Designing a minibinder against a bacterial oxidoreductase

The target is a bacterial oxidoreductase, or possibly one domain of it: MFPEEMFSVVPDALDPATCDRLIAGFAHEMDEGGLVQGQTATHIRRSKITWFNEEEEPAVCRRIIDLVADVNRNVFDFSLSEFAEDAQIACYAGDLRGHYDWHSDVGASEVARRRKLTMVIQLSEPDQYEGGQLQLNPAGHFIDAPMERGSAIFFPSFVLHRVAPTTAGERYSLTQWVHGNPFR

The starting minibinder is: MKLKDSDYILFFLPISGTTLKNTDDEETREILFMQIDFLIEFLKDNDNPEIQERLNPFKKARKEVLEK

The predicted pose of the binder on its target:
Amino acid sequence: MFPEEMFSVVPDALDPATCDRLIAGFAHEMDEGGLVQGQTATHIRRSKITWFNEEEEPAVCRRIIDLVADVNRNVFDFSLSEFAEDAQIACYAGDLRGHYDWHSDVGASEVARRRKLTMVIQLSEPDQYEGGQLQLNPAGHFIDAPMERGSAIFFPSFVLHRVAPTTAGERYSLTQWVHGNPFR
Amino acid sequence: MKLKDSDYILFFLPISGTTLKNTDDEETREILFMQIDFLIEFLKDNDNPEIQERLNPFKKARKEVLEK
């Protein structure tokens, strides 16, 4: 098994109009993003975030559920039981040097320890920012995630990843964690 | 190949340990130390004996790199 088998990509998971609507609808509601353990440390993460749920975006949330089910059935076959967290929209802005250093999404809290699969959807067009790349490192193999707007990138939540420093513009992304009993 | 929950971790651990022993890139090494430390802590109370058996060589591989 090779490290590139530790992530999966679905192109065109959301259309551009939906990406635009999500950005426009939530950009003004954002708070500073925190670390997996709940602290805020701007040398490790500098971002703005907000959350949305099925009441706010029923069609998007149904699309996310269908994407997760299909990818898990065909690629990961993890034991997944629920979406215990809302979807997160994050902004990594160049004027704030937005970034998120190398981290795992699995943490010590009851919710974070149950994260098993991470899905990230690229919401911004690549030409709207500089830097800000989603980068993965499954088992020591550095991978630049596809940047195409609307692409969904899936990886096990324990895989180290980062958002490289954003030097210009704004990168928006959508993250959904999927939960179950911890890896056994 | 289709992997189950435990199979995924069991394949991931030896690959990470082998890469850590063989890499000469400082950034890659630092990232792998973070990943290995996280996995050791994440799996320390896992009651699957096969996972616990796999952690021991992984801990040894990390220790050998640190002693260089």
């Amino acid at each position: 098994m090779f490290p590139e088998e530790m992530f999966s990509v679905v192109p065109d998971a959301l259309d551009p109009a939906t990406c635009d609507r999500l950005i426009a609808g939530f950009a003004h509601e954002m708070d500073e993003g925190g670390l997996v353990q709940g602290q805020t440390a701007t040398h490790i993460r500098r971002s703005k975030i907000t959350w949305f749920n099925e009441e706010e975006e029923p069609a998007v949330c149904r699309r996310i559920i269908d994407l997760v089910a299909d990818v898990n059935r065909n690629v990961f076959d993890f034991s997944l039981s629920e979406f215990a967290e809302d979807a997160q929209i994050a902004c990594y802005a160049g004027d704030l040097r937005g970034h998120y250093d190398w981290h795992s999404d699995v943490g010590a809290s009851e919710v974070a320890r149950r994260r098993k699969l991470t899905m990230v959807i690229q919401l911004s067009e690549p030409d709207q920012y500089e830097g800000g790349q989603l980068q993965l490192n499954p088992a020591g193999h550095f991978i630049d995630a596809p940047m195409e707007r609307g692409s969904a990138i899936f990886f096990p939540s324990f895989v180290l990843h980062r958002v490289a420093p954003t030097t210009a513009g704004e990168r928006y992304s959508l993250t959904q964690w999927v939960h179950g009993n911890p890896f056994r | 190949m289709k992997l189950k929950d435990s199979d995924y971790i069991l394949f991931f651990l030896p690959i990470s340990g082998t890469t850590l022993k063989n890499t000469d890139d400082e950034e890659t090494r630092e990232i792998l130390f973070m990943q290995i430390d996280f996995l050791i802590e994440f799996l320390k109370d896992n009651d699957n004996p096969e996972i616990q058996e796999r952690l021991n060589p992984f801990k040894k591989a990390r220790k050998e790199v640190l002693e260089k």

Every structure and outcome described here is predicted by computation, and none is measured.

1. What does I31V, in the binder's second helix, do? The starting design has no reliable placement on the target, so I31 has no known partners. The modelled interaction stays about the same. Valine, one carbon smaller, leaves the placement just as uncertain, and the starting design remains the incumbent, the best so far.

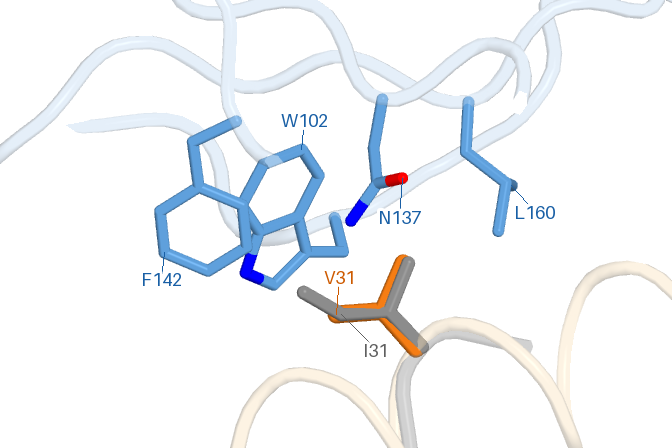
I31V is shown near target W102, N137, F142 and L160, with the old side chain gray, the new one orange and target residues blue. Dashes in these pictures mark polar contacts in a single prediction; the discussion ignores those that don't recur across predictions.

2. What about I15M in the first helix together with Q35E in the second? Neither old residue has contacts we can trust. The modelled interaction gets much stronger, and this mutant becomes the incumbent. M15 rests against target P3 and A139, while E35 hydrogen-bonds to the backbone of target A139 and leans on L160. Anchoring both helices beside one loop may settle the binder, though we cannot divide the credit between the swaps.

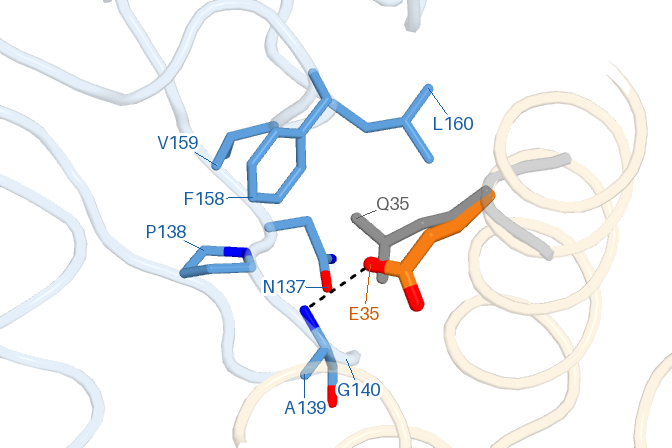
Q35E is shown with target N137 to G140 and F158 to L160.

3. How does T19M fare? In the first helix, T19 hydrogen-bonds to target H141 and the A139 backbone, and touches G140. The swap makes the modelled interaction stronger and is kept. Methionine gives up both hydrogen bonds and lies against target G140 and H141, suggesting that covering this loop with a long nonpolar side chain is worth more.

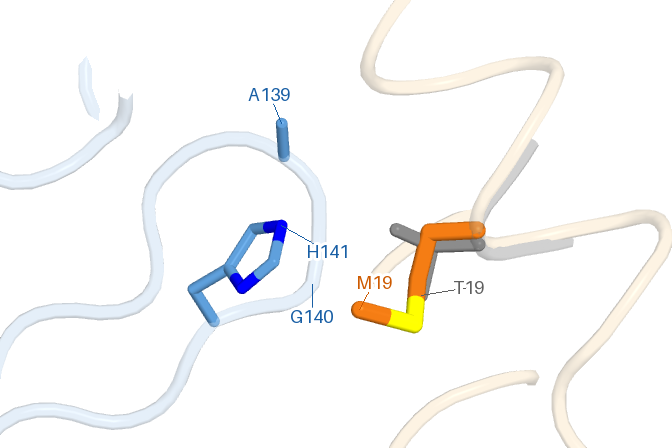
T19M is shown with target A139, G140 and H141.

4. What follows from D5P and F11Q, both in the first helix? D5 forms a salt bridge with target K116, hydrogen-bonds to the S79 backbone and touches F78 and F183; binder F11 touches target M1. The modelled interaction gets much weaker, so the incumbent stays. Q11 still meets target M1, but P5 holds no lasting contact. Losing the acidic anchor is the likelier cause, although the swaps are not separated.

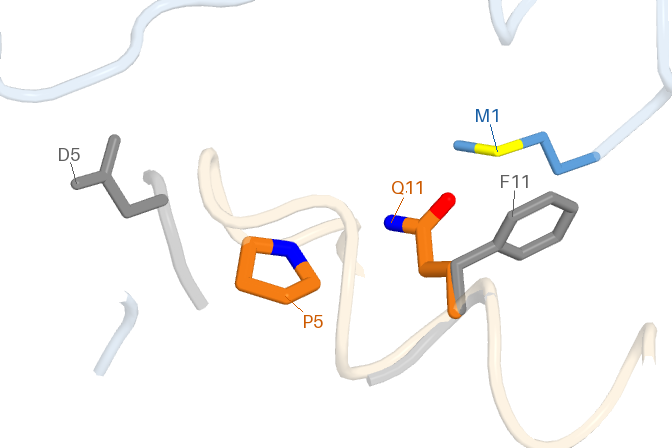
D5P and F11Q are shown with target M1, the old binder laid onto the new pose.

5. Suppose the second helix takes E35Y and F38V? E35 holds the target's A139 backbone and touches L160, while F38 sits against target S104, V106 and F158. This mutant's modelled interaction is far weaker, and it is dropped. No dependable pose remains to inspect. Tyrosine may be too bulky for the glutamate's place, valine too small for the ring's, or both.

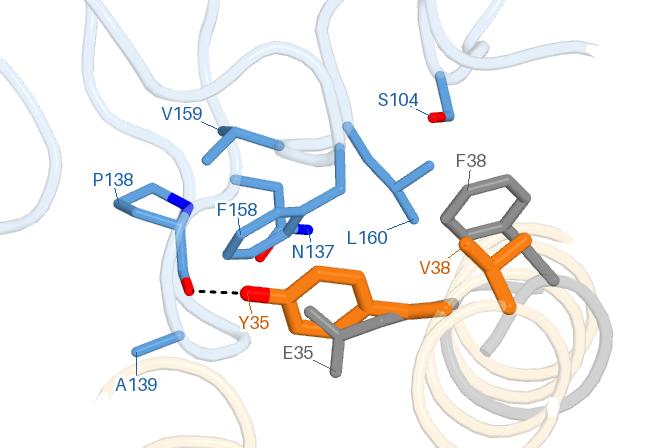
E35Y and F38V are shown with target S104, N137 to A139 and F158 to L160.

6. Where do D5E and Y8V take us? D5 makes the salt bridge to target K116, and Y8, a helical turn away, touches target M1, M6, F76 and F78 and hydrogen-bonds to the V75 backbone. The result is a much weaker modelled interaction, and the incumbent stands. Binder E5 keeps all the aspartate's contacts and adds a hydrogen bond to the target's R184 backbone. V8 touches target M6, F78 and F158 but loses M1, F76 and the hydrogen bond, so suspicion falls on removing the tyrosine.

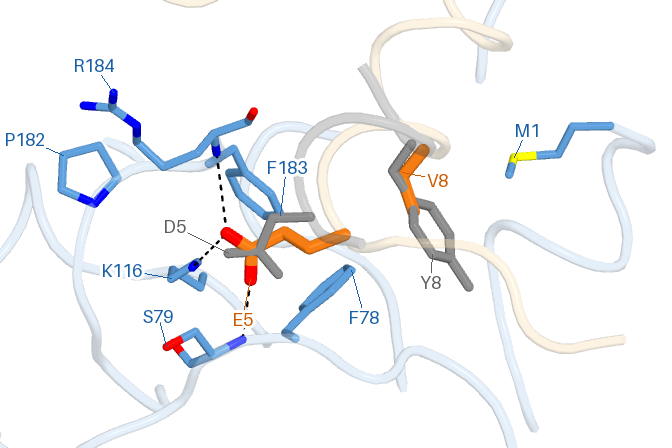
D5E and Y8V are shown with target M1, F78, S79, K116 and P182 to R184.

7. What happens with F12Y and E35V? In the first helix, F12 nestles among target M6, P138, A139 and F158; E35 bonds to the target's A139 backbone. The modelled interaction weakens sharply, and the pair is discarded. The binder's position becomes uncertain again. A hydroxyl may sit poorly in that nonpolar patch, and valine cannot supply the glutamate's hydrogen bond, so either swap could be responsible.

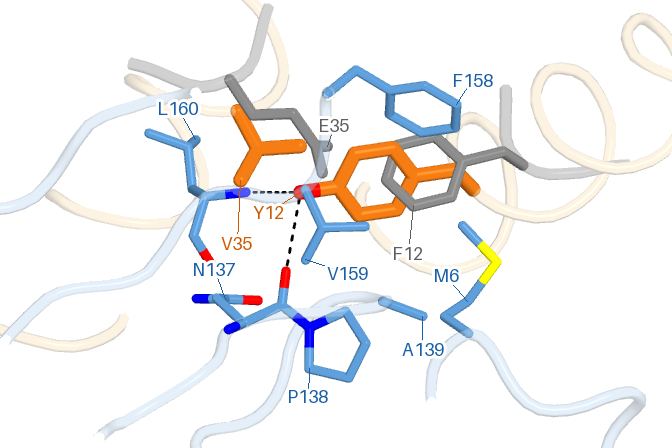
F12Y and E35V are shown with target M6, N137 to A139 and F158 to L160.

8. And if D5E comes with F12L? D5 pairs with target K116, and F12 occupies the patch around target M6 and F158. Now the modelled interaction gets stronger, and both swaps enter the incumbent. L12 keeps the ring's four partners, and binder E5 and S6 both gain hydrogen bonds to the target's R184 backbone. Glutamate's longer reach or leucine's fit could explain the gain. Since D5E is tolerated here, Y8V looks more clearly like the problem in mutant 6.

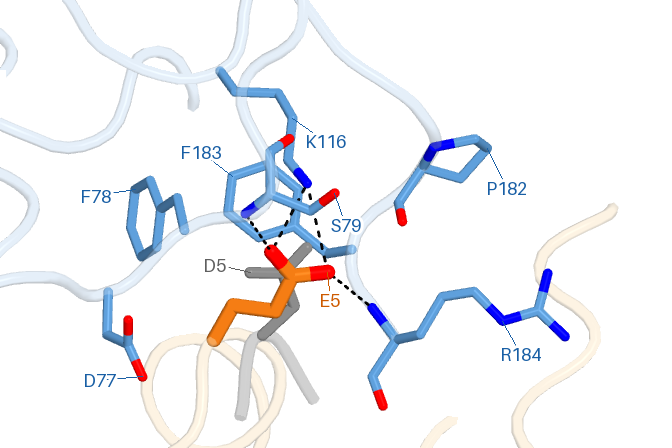
D5E is shown with target D77 to S79, K116 and P182 to R184.

9. What do I9V and M19A do to the first helix's grip? I9 touches target F158 and F183, and M19 covers target G140 and H141. With both swaps the modelled interaction is weaker, and neither is kept. V9 retains both aromatic partners, whereas A19 only grazes target A139. Uncovering the loop fits the lesson of mutant 3, but the smaller valine may cost something too.

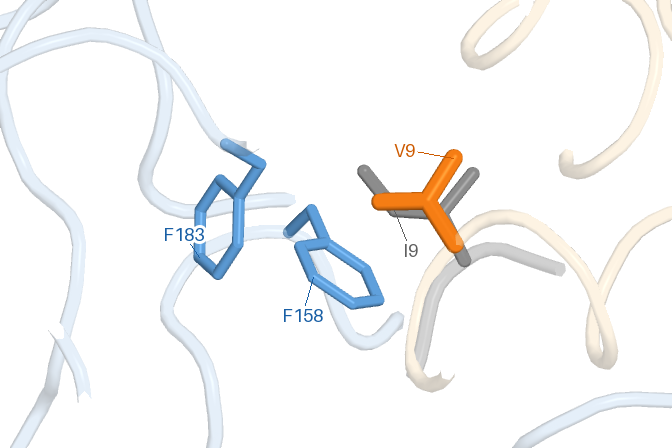
I9V is shown with target F158 and F183.

10. How does the second helix respond to F42L? F42 lies against target V106, F158 and F183. The modelled interaction gets weaker, leaving the incumbent in place. L42 reaches only target F158, and elsewhere binder L12 loses target A139 and binder M34 loses target W102. The broad ring is probably needed to span its three nonpolar partners.

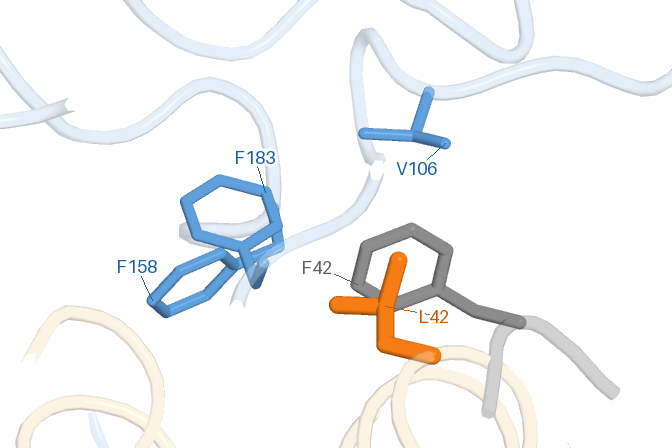
F42L is shown with target V106, F158 and F183.

11. What comes of M34L, in the same helix? M34 contacts target W102 and L160. A stronger modelled interaction makes this mutant the incumbent. L34 has the same partners, while binder F38 trades target V106 and F158 for L160. The contacts alone do not explain the gain; perhaps the less flexible leucine fills the space at a lower cost in ordering.

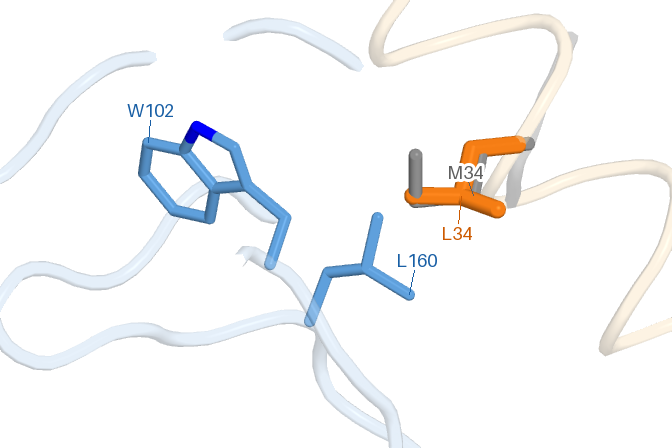
M34L is shown with target W102 and L160.

12. What is the effect of L32Q? From the second helix, L32 presses on target A139 and G140. The modelled interaction becomes far weaker, and the swap is rejected. Q32 still touches target A139 and even hydrogen-bonds to the G140 backbone, but binder T28 loses its contact with G140. As at position 19, nonpolar cover seems to suit this loop better than a hydrogen bond does.

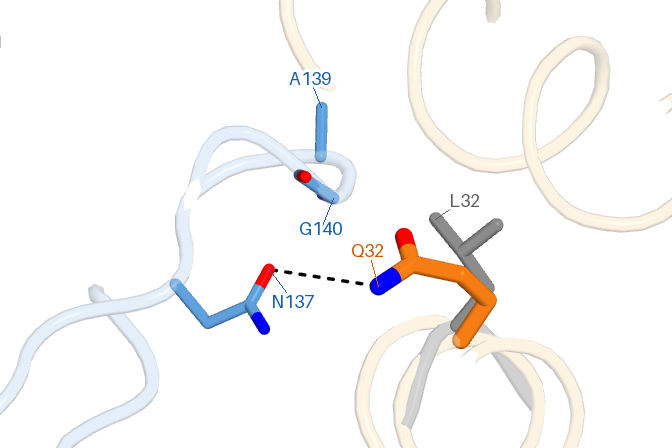
L32Q is shown with target N137, A139 and G140.

13. What about two swaps in the binder's loops, K4R and N48Y? K4 has no lasting partner, and N48 only brushes target R184. Together they leave the modelled interaction much weaker, and the incumbent holds. R4 skims target R184, and Y48 lies against target F183 and hydrogen-bonds to its backbone. However, binder N46 loses its own bond to that backbone, and binder F42 loses target F158. The bulky tyrosine may be displacing useful contacts, though it is not tested alone.

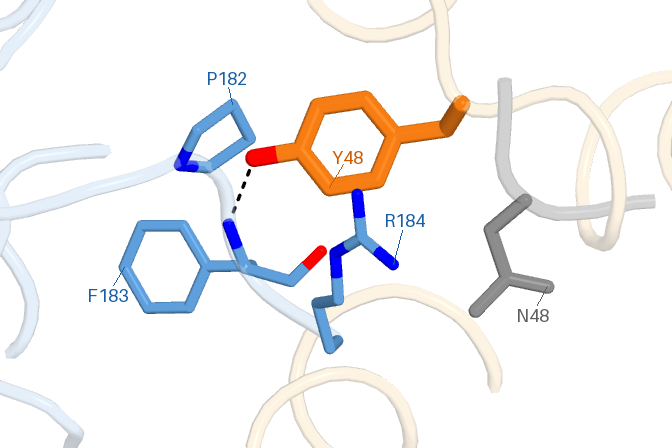
N48Y is shown with target P182, F183 and R184, the old binder laid onto the new pose.

14. How do L32S and E35D play out? L32 covers target A139 and G140, and E35 bonds to the A139 backbone and touches L160. The modelled interaction gets much weaker, so neither is carried forward. S32 has no stable contact, and D35 keeps the charge but loses the hydrogen bond, barely reaching target A139, F158 and L160. Both side chains are probably too short.

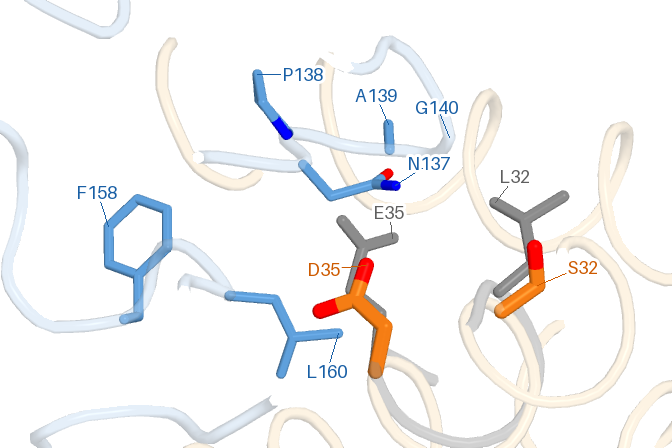
E35D and L32S are shown with target N137 to G140, F158 and L160.

15. What if K4R is paired with F11N? K4 makes no regular contact, and F11 now rests on target M1 and F2. The modelled interaction strengthens, and this mutant takes over as incumbent. N11 hydrogen-bonds to the target's E5, while R4 finds no steady partner. Binder K2, L3 and Y8 gain contacts with target N74, E5 and F158, respectively. The polar link may seat the first helix better, although an indirect effect of arginine is possible. Its presence here also points toward N48Y as the trouble in mutant 13.

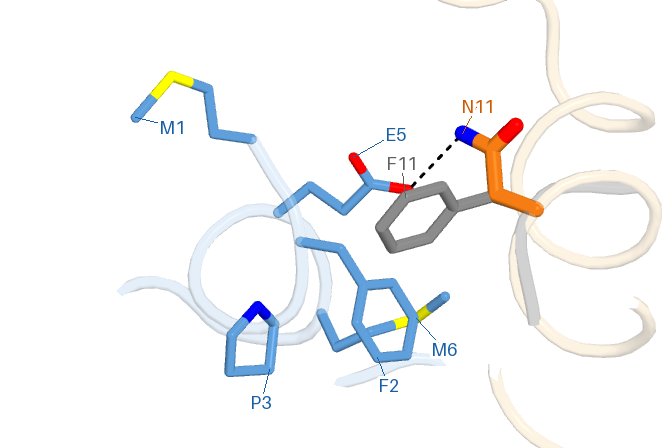
F11N is shown with target M1, F2, P3, E5 and M6.

16. What does P14E do within the first helix? P14 has no persistent contact with the target. The modelled interaction turns out far weaker, and proline stays. E14 has no partner either, so direct contacts offer no explanation. Binder L3, Y8 and I9 lose target E5, F158 and F183, respectively, while binder S6 and M15 gain contacts. Proline may shape the helix in a way that positions its neighbours.

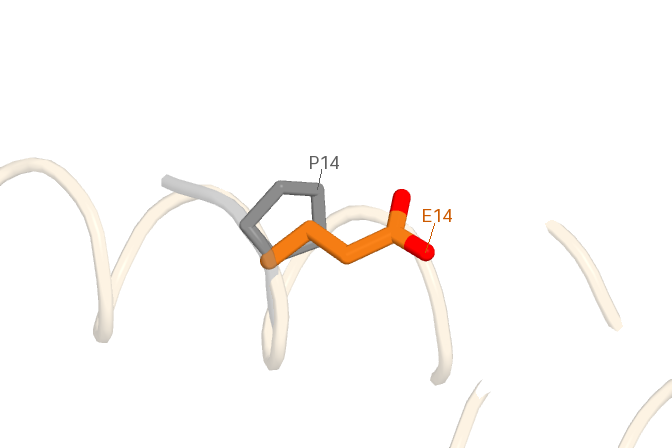
P14E is shown with no target residue close enough to be drawn.

The best design overall is mutant 15, which carries K4R, D5E, F11N, F12L, I15M, T19M, M34L and Q35E. It has a confident predicted interface and a much stronger modelled interaction than the start.

Its sequence is: MKLRESDYILNLLPMSGTMLKNTDDEETREILFLEIDFLIEFLKDNDNPEIQERLNPFKKARKEVLEK

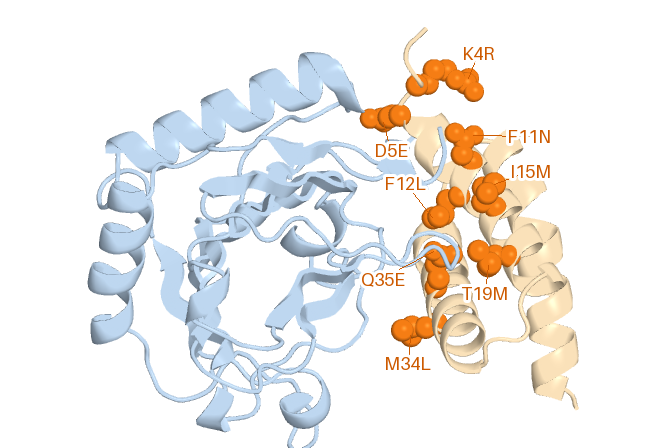
The whole final complex is shown, target pale blue and binder pale orange, with side chains that differ from the start as orange spheres.

So what does this target want? The predictions favor two helices presenting a broad nonpolar face, pinned by a few polar anchors. On the binder, that means aromatic rings at Y8, against target M6, F76 and F78, and at F38 and F42, against target V106 and F158. Aliphatic I9 and L12 flank target F158, L34 meets target W102 and L160, and M19 and L32 cover the target's A139 to H141 loop. The favored anchors are an acid at binder position 5 for target K116, glutamate at 35 for the target's A139 backbone, and asparagine at 11 for target E5.

The predictions argue against shrinking the aromatic residues, making position 32 polar or replacing P14 with glutamate. On evidence from paired swaps, they also disfavor changing E35, and placing proline at 5, alanine at 19 or tyrosine at 12 or 48. An added hydrogen bond is not expected to help if it costs the packing around it.